# Nanobody design against an Amycolatopsis esterase/lipase-like protein

The target was an esterase/lipase-like protein from Amycolatopsis.

Target sequence: MYSQGGGGSMWAGEKQPTYAPELNAVGVVAGGVPADLTEVAKGLDGYLGFGFLAFAAVGLDAAYPDLRLDSFLNDTGRQQLGDAKKNACTAELLLNYSFKKISDFTTSNPLATPQWQARLAQNKLGAHPPRVPVFQYHASTDEIVNTPQAETLHRAYCAAGVREQWTTYVAEHATGILAGNADAHQWIVKRFNGETAPANC

Starting nanobody, numbered sequentially rather than by an antibody scheme: QVQLVESGGGLVQAGGSLRLSCAASGSISDDSLWGWYRQAPGKQRELVAAIIRSGRTNYADSVKGRFTLSRDNAKNTVYLQMNSLKPEDTAVYYCNVYDGYSYWGQGTQVTVSS

This is the structural model for those sequences.
């Protein structure tokens, strides 16, 4: 998806110099980037998008068994997050998680622990800035992937000398994505044409 | 592409009622989640109510028993019936649809006078 795909695009840009240096990458385009999962979680806790937080936590635990998500769960969490593993990504599951908080499913907050923070920090963008120009865009009122954490990534890339264009789109998330997609396409064409990348650092 | 059109906002006295509508144009997945949000000046946008295709709903505690969300699948439309309105319900109300992409309406103003 575009927000998860935006994160994936940025990770590919960060990893390209060490993983695939033979590729002639000309730029990175990323929208709605979940750059800092700790900050994204704060924006989802208690809101409609809590199901995304729950799915992300289950996915992270599956990737890193040392996190022991099961040791934090109360009875409700053990029952309902088991269902999320089986039946991920439905509107019914998102409805069931609407208005939920981490504390509804846990006896203690896993995000407050050193083990979880270490893995969240490992999955935080910004440590290995891309060596190519970046077009980063975001809806200014994104209720799923909060804008301030993505803007922090923009500032981090600028401080590291990356040529980065940060662009926000006012109002509707869908309209912002459509406008951002057109601008992103024109931006990448100009990179293939060898034009100097704009930056608003 | 999906476009959302909200209607039904306006000025109403406390204790009154309004009915908001959100109609979608374009193709929307049957596995979609529809919601109403509201934002008062100087406050964060908050979820009010959500509904899925089956008609199952969920509501914020602040509106339970006063607001009813329903849908007409044939018209790709959801309705928020707002009864017993209070001045605290004054906000811009936004329709949202999530089907893998998140779509927002332009918002409709609801003003509840005392």
């Amino acid at each position: 998806m575009y927000s998860q795909g935006g994160g994936g695009s940025m990770w590919a840009g960060e990893k390209q110099p060490t993983y695939a240096p033979e590729l002639n990458a000309v730029g990175v385009v990323a929208g709605g980037v979940p750059a800092d999962l700790t900050e994204v979680a704060k924006g989802l806790d208690g809101y409609l998008g809590f199901g995304f937080l729950a799915f992300a936590a289950v996915g992270l635990d599956a990737a890193y068994p040392d996190l022991r998500l099961d040791s934090f769960l109360n009875d409700t969490g053990r029952q309902q997050l088991g269902d999320a593993k089986k039946n991920a990504c439905t509107a019914e599951l998102l409805l069931n998680y609407s208005f939920k908080k981490i504390s509804d499913f846990t006896t203690s907050n896993p995000l407050a622990t050193p083990q979880w923070q270490a893995r969240l920090a490992q999955n935080k963008l910004g440590a290995h800035p891309p060596r190519v120009p970046v077009f980063q865009y975001h809806a200014s009122t994104d209720e799923i992937v909060n804008t301030p954490q993505a803007e922090t990534l923009h500032r981090a890339y600028c401080a590291a000398g990356v040529r980065e264009q940060w662009t926000t789109y006012v109002a509707e998330h869908a309209t912002g994505i459509l406008a951002g997609n057109a601008d992103a396409h024109q931006w990448i064409v100009k990179r293939f044409n060898g034009e100097t990348a704009p930056a608003n650092c | 592409q999906v476009q959302l059109v909200e209607s039904g906002g306006g000025l109403v006295q406390a204790g009154g009622s309004l009915r908001l509508s959100c109609a979608a144009s374009g193709s929307i997945s049957d596995d979609s989640l529809w919601g109403w949000y509201r934002q008062a000046p100087g406050k964060q946008r908050e979820l009010v109510a959500a509904i899925i295709r089956s008609g199952r709903t969920n509501y914020a505690d602040s509106v339970k028993g006063r607001f009813t969300l329903s849908r007409d699948n044939a018209k790709n439309t959801v309705y928020l019936q707002m009864n017993s309105l209070k001045p605290e319900d004054t906000a811009v109300y936004y329709c949202n649809v999530y089907d893998g992409y998140s779509y927002w309406g332009q918002g409709t103003q609801v003003t509840v006078s005392s």

Nothing here was measured; all structures and outcomes are computed predictions.

## CDR1, CDR2 and target residues 89–99

The first mutant added T57I and Y103W to the starting design. T57 in CDR2 grazed target L95, and Y103 in CDR3 rested against target A174. With these changes, the target was predicted to find the nanobody a looser partner. No reliable pose emerged to explain why, and the start remained the working design.

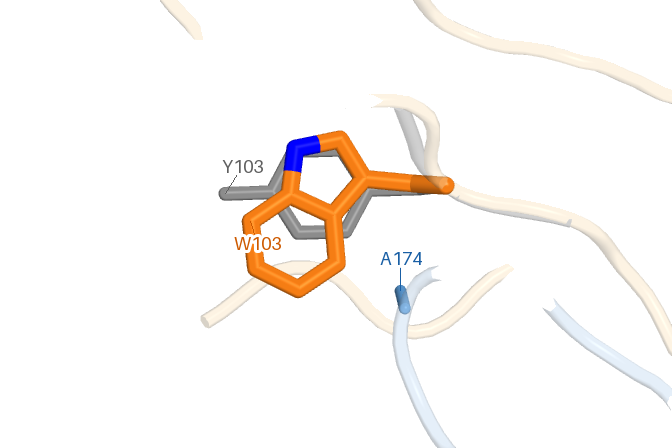
Y103W near target A174, overlaid on the earlier pose, with the old side chain gray, the new one orange and the target blue. These views use one predicted model apiece and draw its polar contacts as dashes; a bond that most other predictions lack is treated as absent in the text.

D31S was paired with R56N. D31 in CDR1 touched target T90 and hydrogen-bonded to the A91 backbone. R56 in CDR2 formed a salt bridge with target E92, lay against L95 and hydrogen-bonded to N96. The pair seemed to hurt predicted binding and was dropped. Its pose was uncertain, but shorter, neutral side chains may have given up polar contacts.

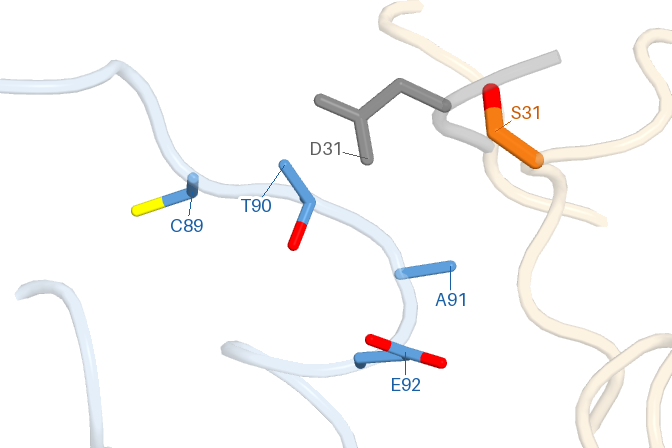
D31S beside target C89, T90, A91 and E92.

Next came S32R and N58L. S32 only brushed target A91, while N58 met target L95 and F99 and hydrogen-bonded to S98. The changes likely made a far looser binder, by prediction, and were discarded. There was no dependable pose, though leucine cannot form asparagine's side-chain hydrogen bond, and arginine may have crowded CDR1.

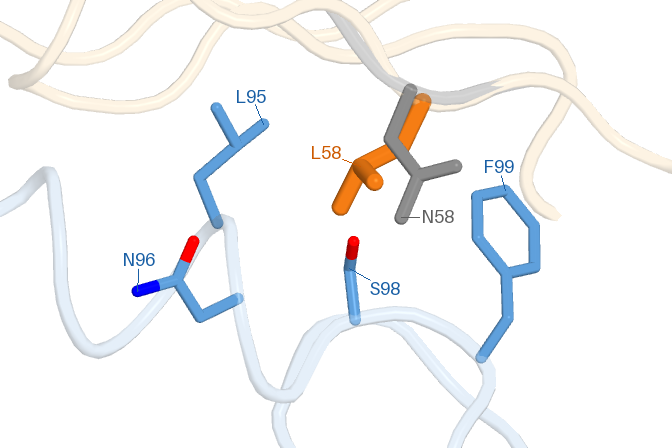
N58L overlaid on the earlier pose, near target L95, S98 and F99.

A50P and T57A altered CDR2, where both old residues skimmed target L95 and A50 also grazed target L48. Following these changes, the nanobody was predicted to bind more strongly, and this mutant became the working design. P50 packed against target L95 and F99, while A57 stayed peripheral. Binder D31 gained contact with target C89 and a hydrogen bond to the T90 backbone, although binder Y37, Q44 and I52 lost their respective contacts with target L48, Y47 and E92. The proline ring plausibly filled a hydrophobic gap, but neither change was tested alone.

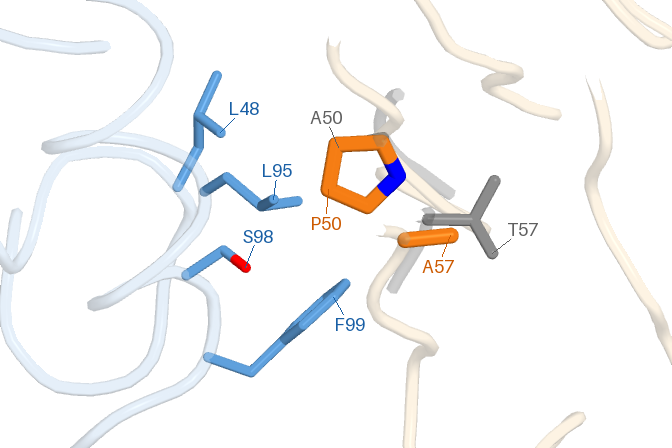
A50P and T57A with target L48, L95, S98 and F99.

P50S and R56W replaced the proline lying against target L95 and F99 and the arginine reaching target E92, L95 and N96. The target was expected to find this mutant a far looser partner, so it was set aside. The pose was unresolved; serine may have surrendered nonpolar packing, and tryptophan could not supply a salt bridge.

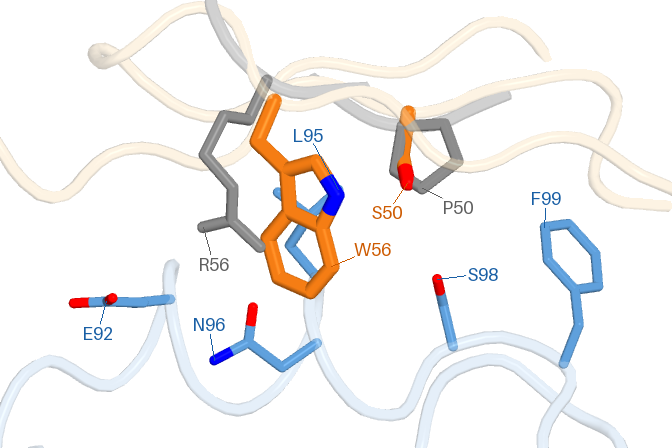
P50S and R56W overlaid on the earlier pose, near target E92, L95, N96 and F99.

## CDR3 and the surface around target E143 and L178

Y59G was combined with Y101R. Y59 in CDR2 lightly touched target F99, and Y101 in CDR3 leaned on target L178. The combination seemed to hurt modelled binding badly and was not kept. No trustworthy pose was found, but glycine may have made the CDR2 strand too flexible.

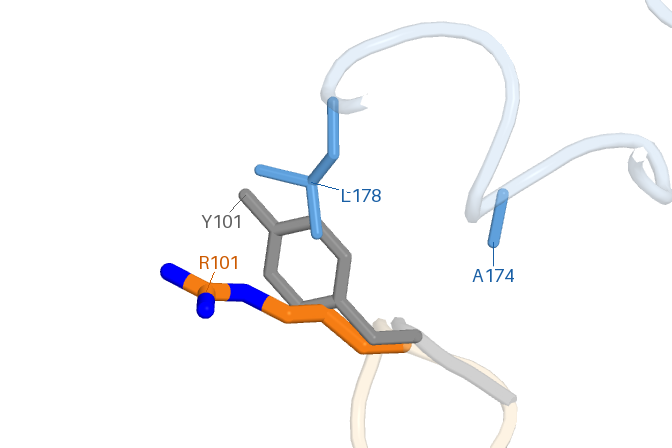
Y101R overlaid on the earlier pose, near target A174 and L178.

Another mutant joined L33P to Y101R. L33 in CDR1 sat among target L48, A91 and L94, with Y101 again on target L178. The result was likely a far looser binder than the working design, as computed, and was dropped. Its placement was uncertain; proline could have distorted the backbone while removing leucine's hydrophobic reach.

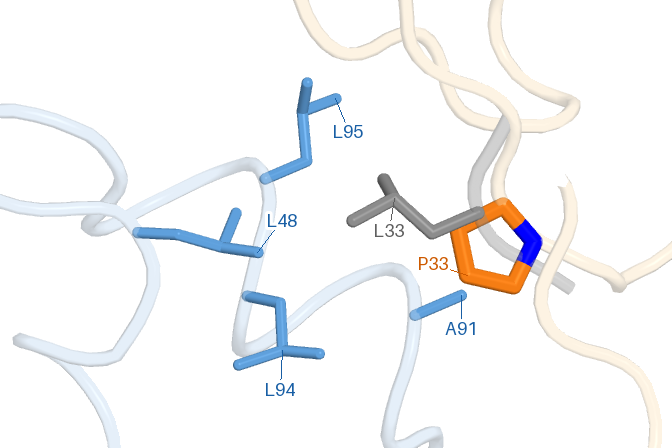
L33P overlaid on the earlier pose, among target L48, A91, L94 and L95.

Y101R was then tried with S102T. Y101 contacted target L178, while S102 skimmed target E172, A174 and T175. Afterward, the nanobody was predicted to bind about as strongly as before, and the working design stood. R101 retained the contact with target L178, and T102 met target E172. This suggested that Y59G and L33P had driven the preceding losses, unless threonine was masking a cost of arginine.

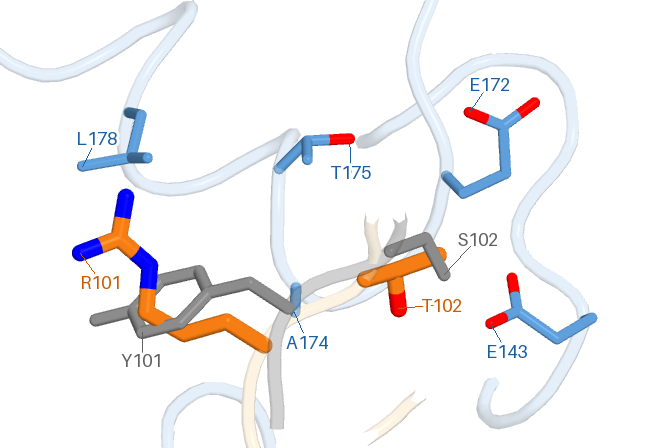
S102T and Y101R with target E143, E172, A174, T175 and L178.

N58H came with S102D. N58 hydrogen-bonded to both the backbone and side chain of target S98 and touched F99; S102 had only its glancing contacts around target E172. The target was predicted to find this mutant a much looser partner, and it was rejected. No clear pose emerged. Histidine may have fitted the hydrogen bonds poorly, or aspartate may have sat awkwardly among the target's acidic residues.

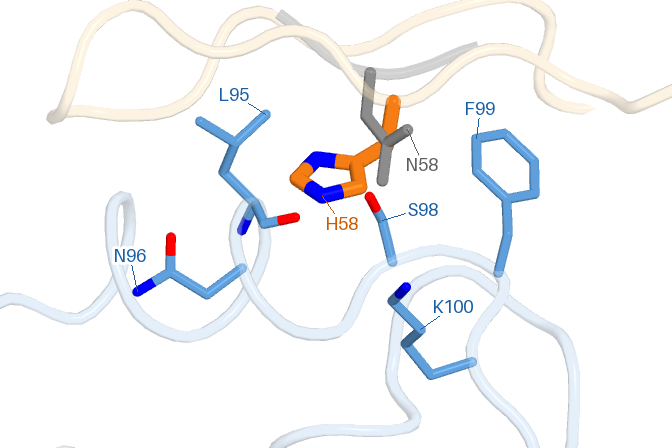
N58H overlaid on the earlier pose, near target L95, S98 and F99.

W34M and S102N followed. W34 in CDR1 had no consistent target contact, and S102 still grazed target E172, A174 and T175. The pair seemed to help predicted binding and entered the working design. N102 hydrogen-bonded to target E143 and E172 and packed against the latter, while M34 made no lasting contact. Binder R56 lost its salt bridge to target E92 in this model. An amide donating hydrogen bonds probably suited the acidic patch, though M34 could have contributed indirectly.

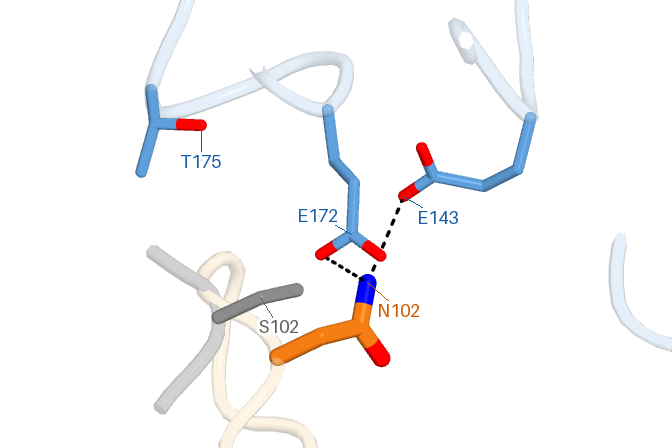
S102N beside target E143, E172 and T175.

## The hydrophobic patch at target L94 and L95, and its rim

L33I was paired with N102E. L33 touched target L48, A91, L94 and L95, and N102 hydrogen-bonded to target E143 and E172. Following these changes, the nanobody was computed to bind more strongly, and both were carried forward. The pose shifted: I33 kept the three target leucines but left A91, and E102 lay against target E143 and hydrogen-bonded to its backbone, despite the like charge of nearby target D142.

Binder Y37, P50 and Y98 gained packing against target E143, L48 and F52, respectively. Binder Y101 left target A174, and binder W104 lost a hydrogen bond to target E172. Better overall seating may have outweighed the repulsion, but neither change could be credited alone.

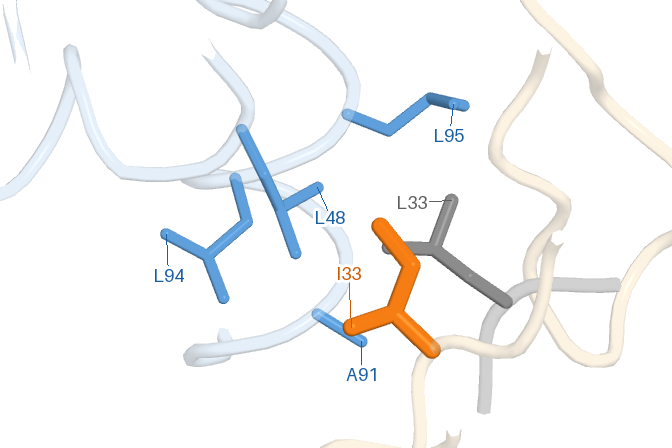
L33I among target L48, A91, L94 and L95.

D31S returned alongside I52L. D31 touched target C89 and T90 and hydrogen-bonded to the T90 and A91 backbones; I52 rested on target A91, E92 and L95. These changes seemed to hurt predicted binding and were not adopted. L52 kept the same partners, whereas S31 merely brushed target A91. The lost hydrogen bonds were the likelier cause, consistent with the earlier D31S mutant.

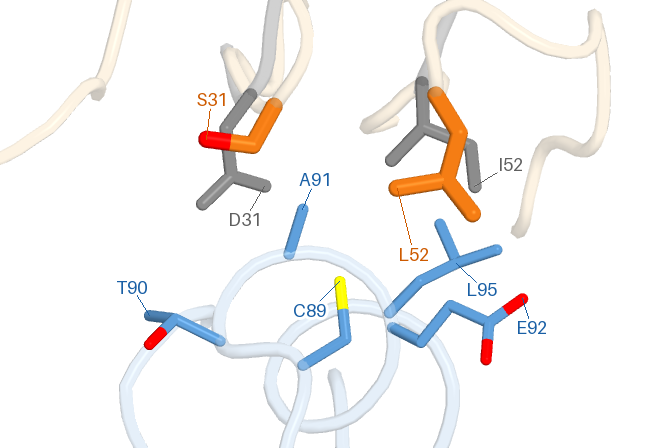
I52L and D31S with target C89, T90, A91, E92 and L95.

I33M and Y98W exchanged hydrophobic side chains. I33 contacted target L48, L94 and L95, and Y98 in CDR3 contacted target F52, L94 and I144. By prediction this likely made a far looser binder, and the working design stayed. M33 added target A91, while W98 traded target I144 for T90. Those contacts did not explain so large a loss, though the new shapes may have fitted poorly.

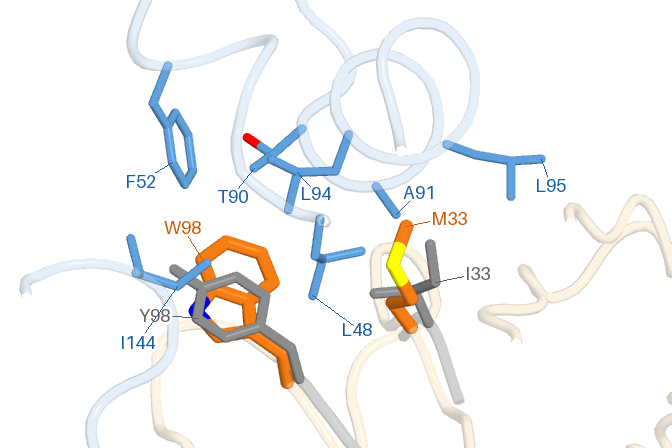
I33M and Y98W among target L48, F52, T90, A91, L94, L95 and I144.

R56S was tested with Y101I. In the working design, R56 again formed a salt bridge with target E92, besides engaging L95 and N96, and Y101 lay against target I177. With both replaced, the nanobody was expected to bind about as strongly as before, and neither change was kept. S56 only skimmed target L95, and I101 had no stable contact. Binder E102 gained target I144, while binder Y103 lost target A174. The arginine's contacts were perhaps worth less than they appeared, or their loss was offset elsewhere.

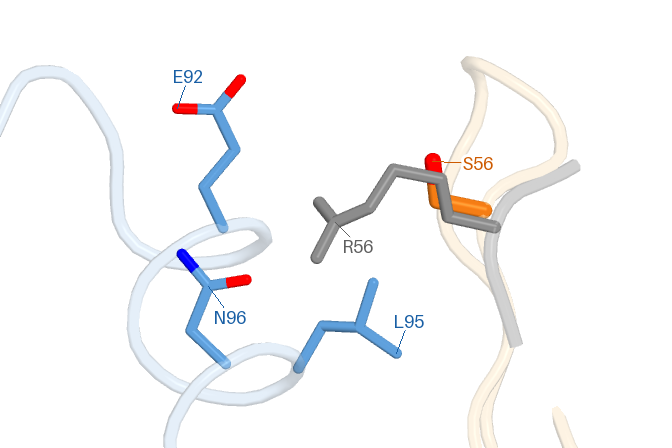
R56S beside target E92, L95 and N96.

A57V accompanied Y98N. A57 grazed target L95, and Y98 packed against target F52, L94 and I144. The target was predicted to find this mutant a looser partner, and it was dropped. V57 remained peripheral, and N98 kept only a faint contact with target I144. Losing the aromatic ring probably outweighed the packing and backbone hydrogen bond that binder N58 gained with target L95.

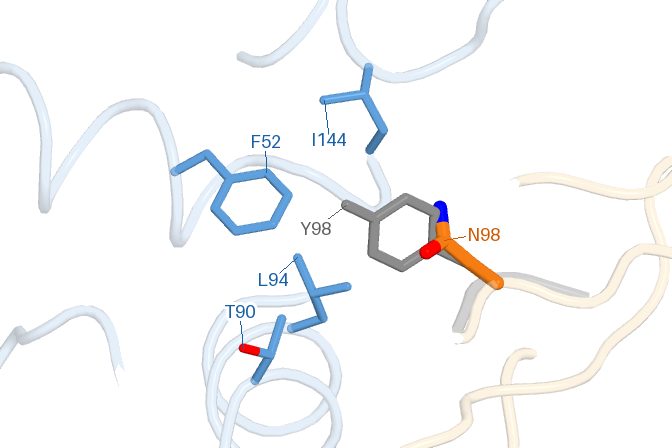
Y98N with target F52, T90, L94 and I144.

## The whole interface

The best design carried L33I, W34M, A50P, T57A and S102E. It was predicted to bind far better than the start, with moderate confidence in the modelled interface.

Final sequence: QVQLVESGGGLVQAGGSLRLSCAASGSISDDSIMGWYRQAPGKQRELVAPIIRSGRANYADSVKGRFTLSRDNAKNTVYLQMNSLKPEDTAVYYCNVYDGYEYWGQGTQVTVSS

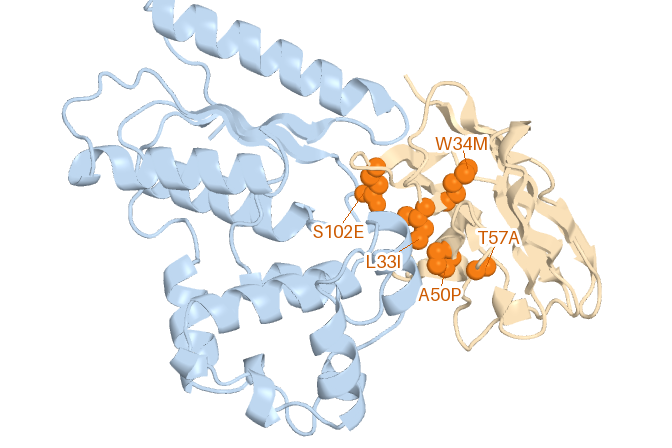
The final complex, with the target pale blue, the binder pale orange and side chains that differ from the start as orange spheres.

The predictions favored nonpolar cover over target L48, F52, L94, L95 and F99, supplied by binder I33, L47, P50, I52 and Y98. Around it, they favored hydrogen bonds from binder D31 to the target's T90 and A91 backbones, and from binder N58 to target S98. At binder position 102, the favored designs had asparagine or glutamate hydrogen-bonding to target E143, where binder Y37 and W104 also packed in the final model. Binder positions 56 and 101 appeared more tolerant, at least in some combinations.

The predictions disfavored mutants with serine at binder position 31 or 50, proline or methionine at 33, leucine or histidine at 58, glycine at 59, tryptophan or asparagine at 98, or aspartate at 102. Because changes always came in pairs, each of these single-position preferences remained an inference.